# Nanobody mutations against a TolC family protein

The target is a TolC family protein from Bacteroidota.

Target sequence: MQQYGDNFGQGFSFNLRIPIFNRRQISTNIQNSKLQVERNQLEAQNIKVQLRQNIEQAYNDARAATISYNAQRQQLQALNLAFETTERRFNAGAANAVDFNIAKINRDRAEADLVRAKYNYIFRQKVLDYYQNKPISLD

Starting nanobody, numbered sequentially along the chain: QVQLQESGGGLVQPGGSLRLSCAASGFDFDDYRMRWYRQAPGEEREFVAFISRAGLATNYADSVKGRFTISRDNGKNTLYLQMNSLKPEDTAVYFCVAEGFGGGDSWGQGTQVTVSS

Folding the sequences together gives this model.
Amino acid sequence: MQQYGDNFGQGFSFNLRIPIFNRRQISTNIQNSKLQVERNQLEAQNIKVQLRQNIEQAYNDARAATISYNAQRQQLQALNLAFETTERRFNAGAANAVDFNIAKINRDRAEADLVRAKYNYIFRQKVLDYYQNKPISLD
Amino acid sequence: QVQLQESGGGLVQPGGSLRLSCAASGFDFDDYRMRWYRQAPGEEREFVAFISRAGLATNYADSVKGRFTISRDNGKNTLYLQMNSLKPEDTAVYFCVAEGFGGGDSWGQGTQVTVSS
């Protein structure tokens, strides 16, 4: 019994030197053994399905993290351009200190968001790597 | 005290490449957004490139986009500008700039780049 290798891809056999007066008990024992093999096979199938679902979830999460990281990078690039424009206007007296501070805060927040998105991307890549390297022990 | 020292400028033929370096000291380089500016004789300073604190986001002037690449190595406190496919109009003094918190940017002394036959 084991998560790698196997369980029971093979049929069971018992030693059949069974006394006749025990035939009803032996028949019941054979049926219980068959039910246990079938249950173990269904549980192995369930584990395989769950592992495949986890791998699919990890892949989808990694894709979503990649898209989010690229979107946040583009957002910071846009907000930096907006900051540059507002800084020029502020230095020329065409924008007030409130407008300048708002542009600065917006860029600062977007930069923090981008760093967070990078770490989420790294994390999701590591989760995907874990599931892709996890041994599959189902037959 | 913010100190910025550019290097790597020189004379190069059209189509050539140069890599500028800016060594930073006297401050926590990781906390500063960085820029490259340039100034040709008789002209105002012109924005060239921007890079965020962690190096994750960049901006470029349209005139250099696709030819120049800004990068930083926060472990070596160094900012870089890789300049490819250089043109005579790229001739200028190039400045490394650290963005100040209160609007007082810190500027290097500049390095001359000359593109001519």

All structures and changes in binding described here are computational predictions, with no measurement to confirm them.

## Design 1: A57V, F101S, G102S

In the starting binder, Ala57 rests against target Leu76, the backbone of Phe101 hydrogen-bonds to target Lys104, and Gly102 has no steady partner. Predicted binding is much weaker after these mutations, so the start remains the running best. No reliable pose emerges to show which mutation is responsible.

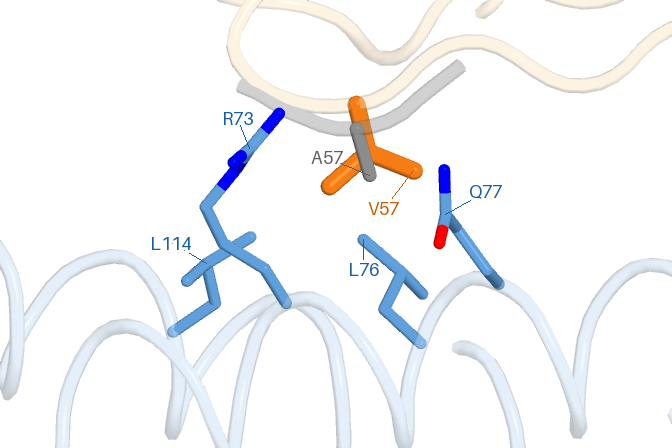
A57V near target Arg73, Leu76, Gln77 and Leu114, with the old side chain gray, the new one orange and target residues blue. Throughout, dashed lines are the polar contacts of just the one model drawn; a bond that most other predictions lack is treated as absent in the text.

## Design 2: R35P, R53K, E99M

Binder Arg35 forms salt bridges with target Glu84 and Glu87, Arg53 touches target Glu111, and Glu99 pairs with target Arg107. The combination is computed to be highly unfavorable and is dropped. Its placement is uncertain, but lost charge pairs and a proline in a beta strand are plausible causes.

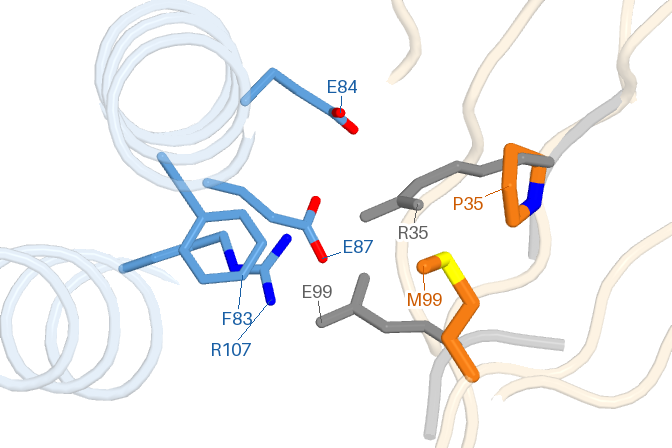
E99M and R35P overlaid on the earlier pose, near target Phe83, Glu84, Glu87 and Arg107.

## Design 3: R33L, R53E, F101L

Binder Arg33 bridges to target Asp108 and Glu111 while lying against the like-charged target Arg107. Arg53 and Phe101 make backbone hydrogen bonds to target Glu111 and Lys104, respectively. These mutations are expected to reduce affinity sharply, and the start stays. No dependable pose is found, perhaps because the acidic patch loses its arginine partners and faces a glutamate.

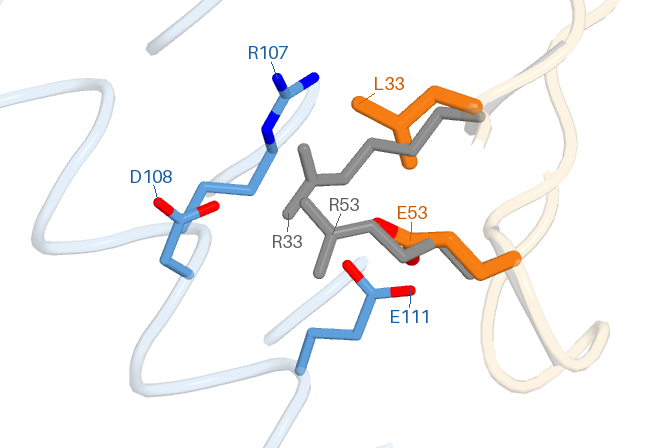
R33L and R53E overlaid on the earlier pose, near target Arg107, Asp108 and Glu111.

## Design 4: R33Y, A54S, A57V

Binder Arg33 sits between attraction to target Asp108 and Glu111 and repulsion from target Arg107. Ala54 only grazes target Glu111, and Ala57 meets target Leu76. This design is predicted to stabilize the complex and becomes the running best.

Tyr33 lies against target Arg107 and hydrogen-bonds to target Asp108, probably keeping a useful contact without the repulsion. Ser54 hydrogen-bonds to target Glu111 through backbone and side chain, and Val57 reaches target Arg73, Leu76 and Gln77.

Elsewhere, binder Ser52 gains a hydrogen bond to target Glu111, Glu99 settles against target Phe83, and Phe101 against target Lys104. Binder Arg35 loses its bridge to target Glu87, and Asn59 its hydrogen bonds to target Gln77 and Asn80. No single mutation can take the credit, though A57V evidently need not be harmful, despite design 1.

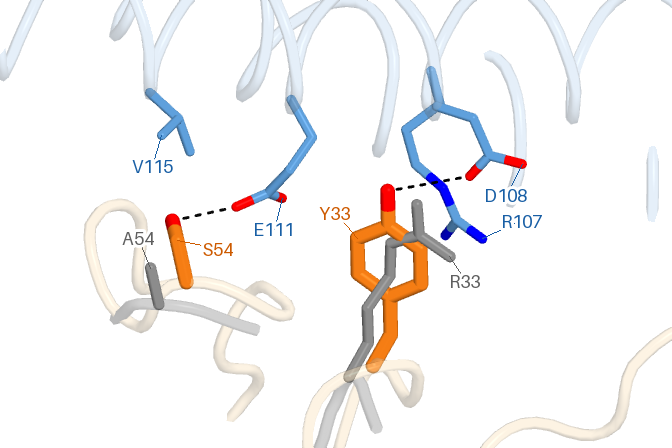
R33Y and A54S near target Arg107, Asp108, Glu111 and Val115.

## Design 5: S54Y, L56D, E99I

Binder Ser54 bonds to target Glu111, Leu56 covers target Leu114, Val115 and Lys118, and Glu99 pairs with target Lys104 and Arg107. The set is predicted to be severely damaging, so design 4 stands. There is no trustworthy pose, but aspartate likely suits the hydrophobic patch poorly, and isoleucine cannot form salt bridges.

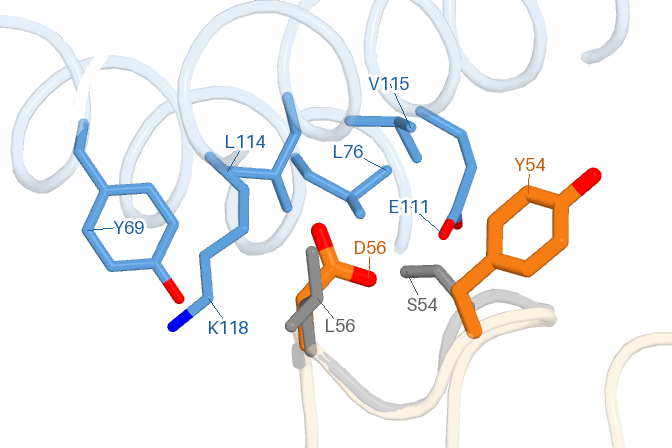
L56D and S54Y overlaid on the earlier pose, near target Glu111, Leu114, Val115 and Lys118.

## Design 6: R53G, V57Y

Binder Arg53 bonds through its backbone to target Glu111, while Val57 fits against target Arg73, Leu76 and Gln77. Predicted binding is far weaker, and both mutations are discarded. The binder cannot be placed with confidence. Glycine may loosen the CDR2 loop, or tyrosine may overfill valine's site.

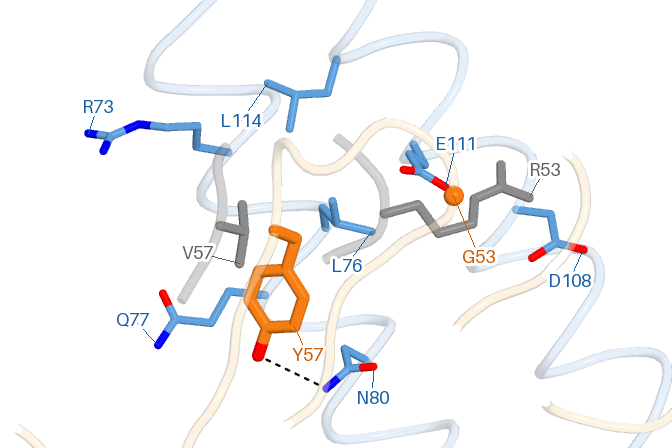
V57Y and R53G near target Arg73, Leu76, Gln77, Asp108 and Glu111.

## Design 7: R53A, L56S, V57S

Alongside binder Arg53 at target Glu111, Leu56 and Val57 cover the surface around target Leu114 and Leu76. Shortening or replacing them this way is computed to be strongly unfavorable, and design 4 remains. No clear pose results, and the serines probably offer too little nonpolar surface.

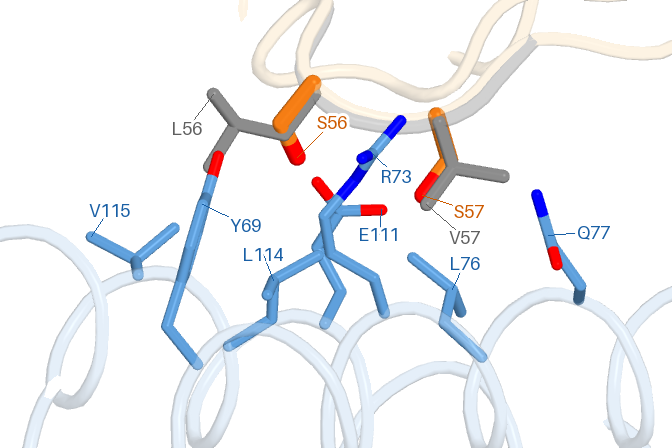
V57S and L56S overlaid on the earlier pose, near target Arg73, Leu76, Gln77 and Leu114.

## Design 8: R53K, F101D

Binder Arg53 holds target Glu111 through a backbone hydrogen bond, and Phe101 leans on target Lys104. The pair is expected to enhance affinity, making this the running best, with design 4's mutations retained.

Lys53 forms a salt bridge with target Asp108 and rests on target Glu111. Asp101 meets target Lys104 with both a salt bridge and a backbone hydrogen bond. Complementary charges probably explain the gain, although the two contributions cannot be separated. R53K also appeared in design 2, where its companions or the different background may have caused the loss.

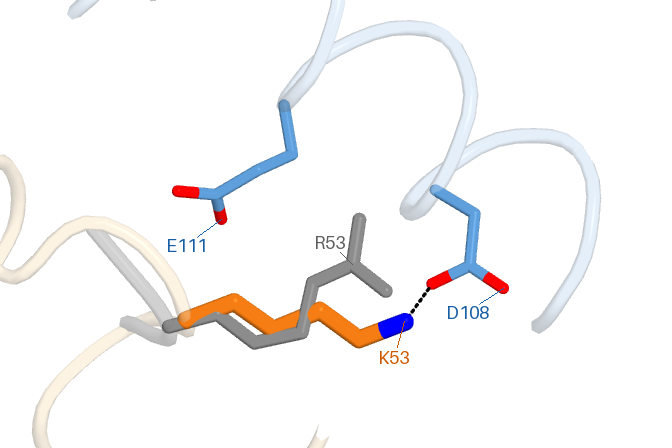
R53K near target Asp108 and Glu111.

## Design 9: L56F, V57Y, G102L

Binder Leu56 touches target Leu114 and Lys118, with its backbone bonded to target Arg73. Val57 sits by target Leu76, and Gly102 brushes target Phe100 and Lys104. These larger residues are predicted to destabilize the complex greatly, so design 8 stays. Crowding is a possible cause, though no firm pose confirms it.

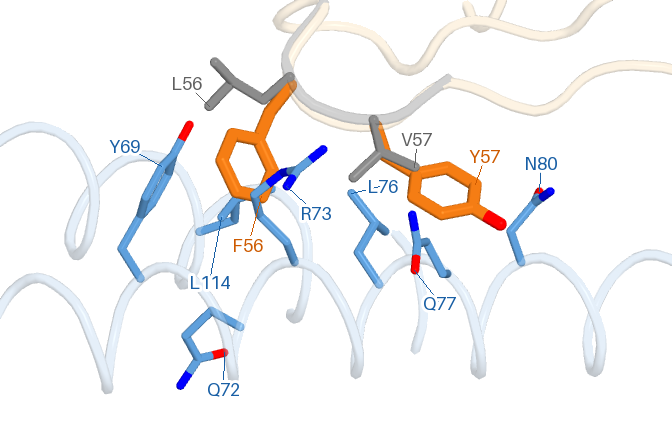
L56F and V57Y overlaid on the earlier pose, near target Tyr69, Arg73, Leu76 and Leu114.

## Design 10: S54R, L56F, G102N

Binder Ser54 hydrogen-bonds to target Glu111, Leu56 lies on target Leu114 and Lys118, and Gly102 hardly reaches the target. A steep reduction in affinity is expected, and the design is set aside. Its pose is unresolved. Arginine could pair with glutamate in principle, but may be too long for serine's place.

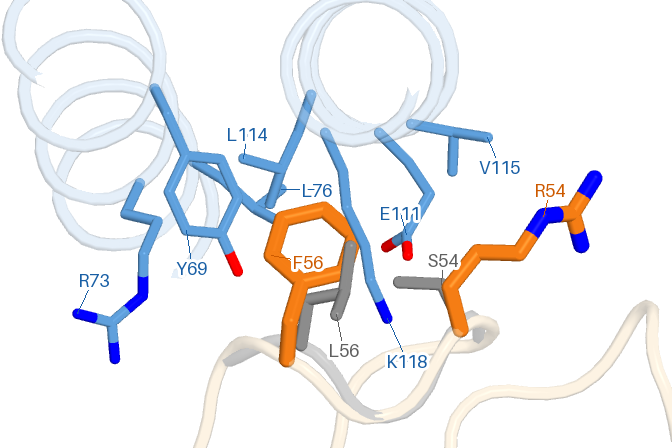
L56F and S54R overlaid on the earlier pose, near target Glu111, Leu114, Val115 and Lys118.

## Design 11: S52H, L56F, D101E

Binder Ser52 bonds to target Glu111, Leu56 contacts target Leu114 and Lys118, and Asp101 pairs with target Lys104. The result is computed to be very unfavorable, leaving design 8 in place. Again no convincing pose appears. L56F recurs from designs 9 and 10, making the ring a suspect, but it is never tested alone.

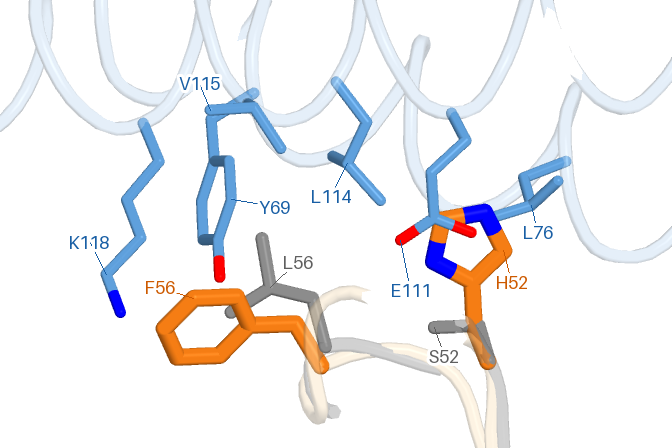
L56F and S52H overlaid on the earlier pose, near target Glu111, Leu114, Val115 and Lys118.

## Design 12: Y33R, V57A

Binder Tyr33 contacts target Arg107 and Asp108, and Val57 spans target Arg73, Leu76 and Gln77. Restoring the starting residues makes predicted binding much weaker, so tyrosine and valine stay. The pose becomes uncertain. At least one of them appears important, perhaps by avoiding repulsion at 33 or filling space at 57.

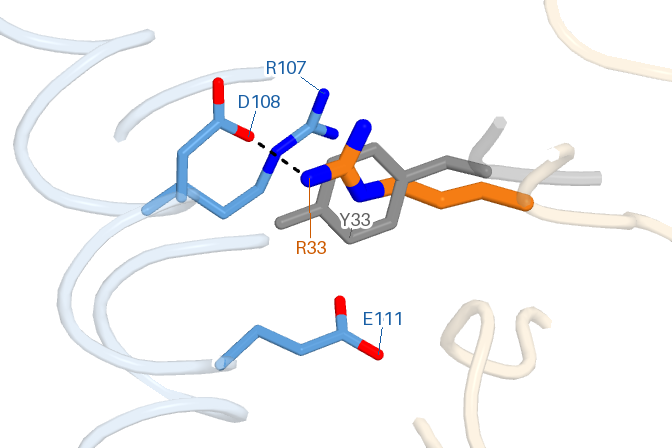
Y33R near target Arg107, Asp108 and Glu111.

## Design 13: S54Q, G55F, E99D

Binder Ser54 bonds to target Glu111, Gly55 has no stable contact, and Glu99 touches target Phe83 and pairs with target Arg107. The mutations are predicted to be heavily damaging and are not kept. With no reliable pose, the cause is open: aspartate may fall short, or the bulkier residues may distort CDR2.

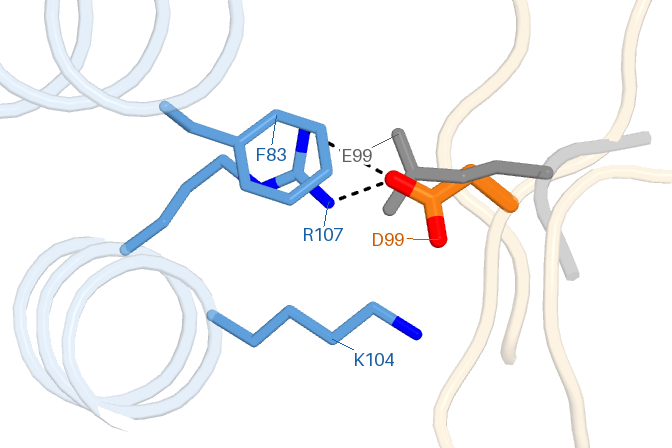
E99D near target Phe83, Lys104 and Arg107.

## Design 14: E99L, G100S, D105T

Binder Glu99 pairs with target Arg107, the Gly100 backbone bonds to target Lys104, and Asp105 lies near the like-charged target Glu87. This design is predicted to destabilize the complex severely, and design 8 holds. No credible pose is obtained. Losing the salt bridge or glycine's flexibility may outweigh any relief from repulsion.

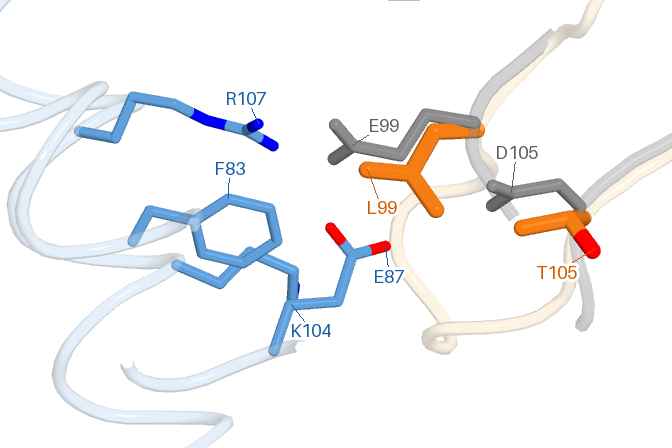
E99L and D105T near target Phe83, Glu87, Lys104 and Arg107.

## Design 15: S52W, K53H, E99D

Binder Ser52 bonds to target Glu111, while Lys53 and Glu99 bridge to target Asp108 and Arg107, respectively. Affinity is expected to fall sharply, and the running best is unchanged. The placement is unreliable, but tryptophan may crowd the site, and mostly neutral histidine is a poor substitute for lysine's charge.

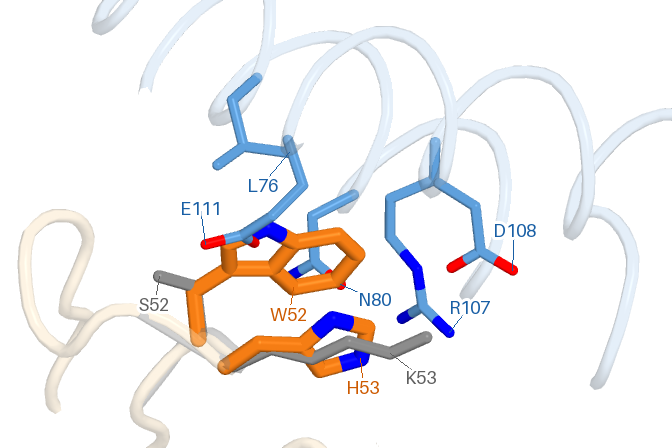
S52W and K53H overlaid on the earlier pose, near target Arg107, Asp108 and Glu111.

## Design 16: V57T, G100N

Binder Val57 rests on target Arg73, Leu76 and Gln77, and the Gly100 backbone bonds to target Lys104. Predicted binding is far weaker, so neither mutation is carried forward. Thr57 keeps target Leu76 and Gln77 but loses Arg73, and Asn100 makes no steady contact. Either loss could contribute, and position 100 may need glycine's backbone freedom.

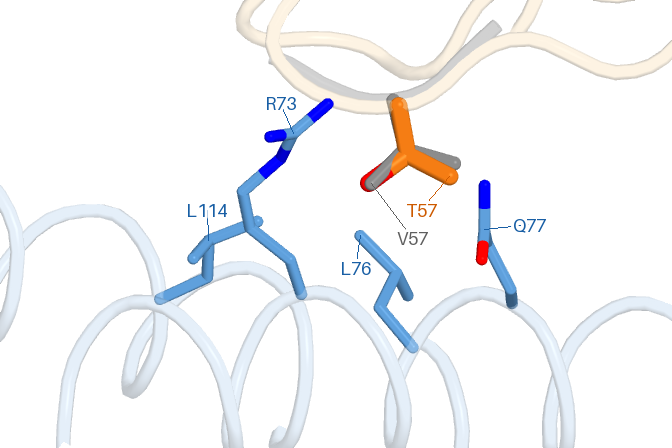
V57T near target Arg73, Leu76, Gln77 and Leu114.

## Design 17: F50Y, S52F, G102K

Binder Phe50 lies against target Asn80, Ser52 bonds to target Glu111, and Gly102 skims target Phe100 and Lys104. The combination is computed to be highly unfavorable and is rejected. No secure pose shows why, but phenylalanine cannot supply serine's hydrogen bond, and lysine may repel target Lys104.

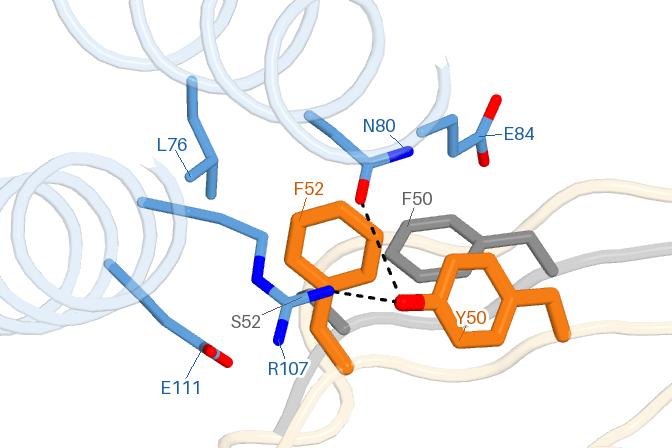
S52F and F50Y near target Leu76, Asn80, Glu84, Arg107 and Glu111.

## What this target wants from a binder

Design 8 is the overall best, carrying R33Y, R53K, A54S, A57V and F101D. Its predicted binding is much stronger than that of the start, with moderate confidence in the modelled interface.

Final sequence: QVQLQESGGGLVQPGGSLRLSCAASGFDFDDYYMRWYRQAPGEEREFVAFISKSGLVTNYADSVKGRFTISRDNGKNTLYLQMNSLKPEDTAVYFCVAEGDGGGDSWGQGTQVTVSS

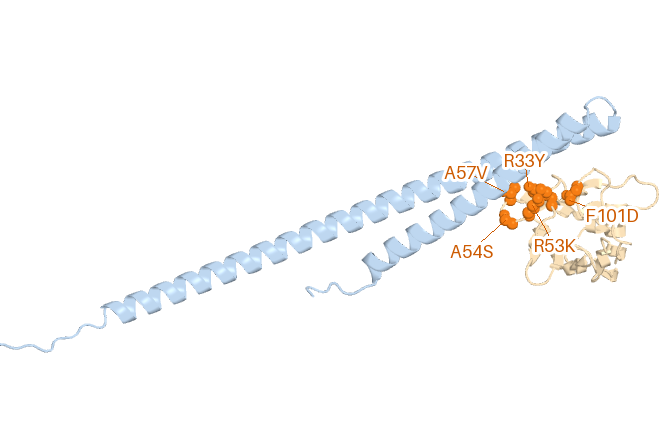
The final complex, with the target pale blue, the binder pale orange and side chains that differ from the start as orange spheres.

The predictions favor matching each part of this helical surface with its own chemistry. Around target Asp108 and Glu111, they favor small hydrogen-bonding serines at binder 52 and 54, lysine at 53, and a neutral tyrosine at 33 that also lies against target Arg107. The basic target residues Arg107 and Lys104 suit binder Glu99 and Asp101, with Gly100 adding a backbone bond. Binder Arg35 pairs with target Glu84, and Phe50 rests on target Asn80. Near target Leu76 and Leu114, the preference is for aliphatic side chains, Val57 and Leu56.

The predictions argue against bulky residues at binder 52 and 54, aromatic or polar replacements at 56 and 57, altering Glu99, and replacing the glycines at 100 and 102. Because every design changes several residues together, these are patterns across combinations, and the effect of each mutation alone remains uncertain.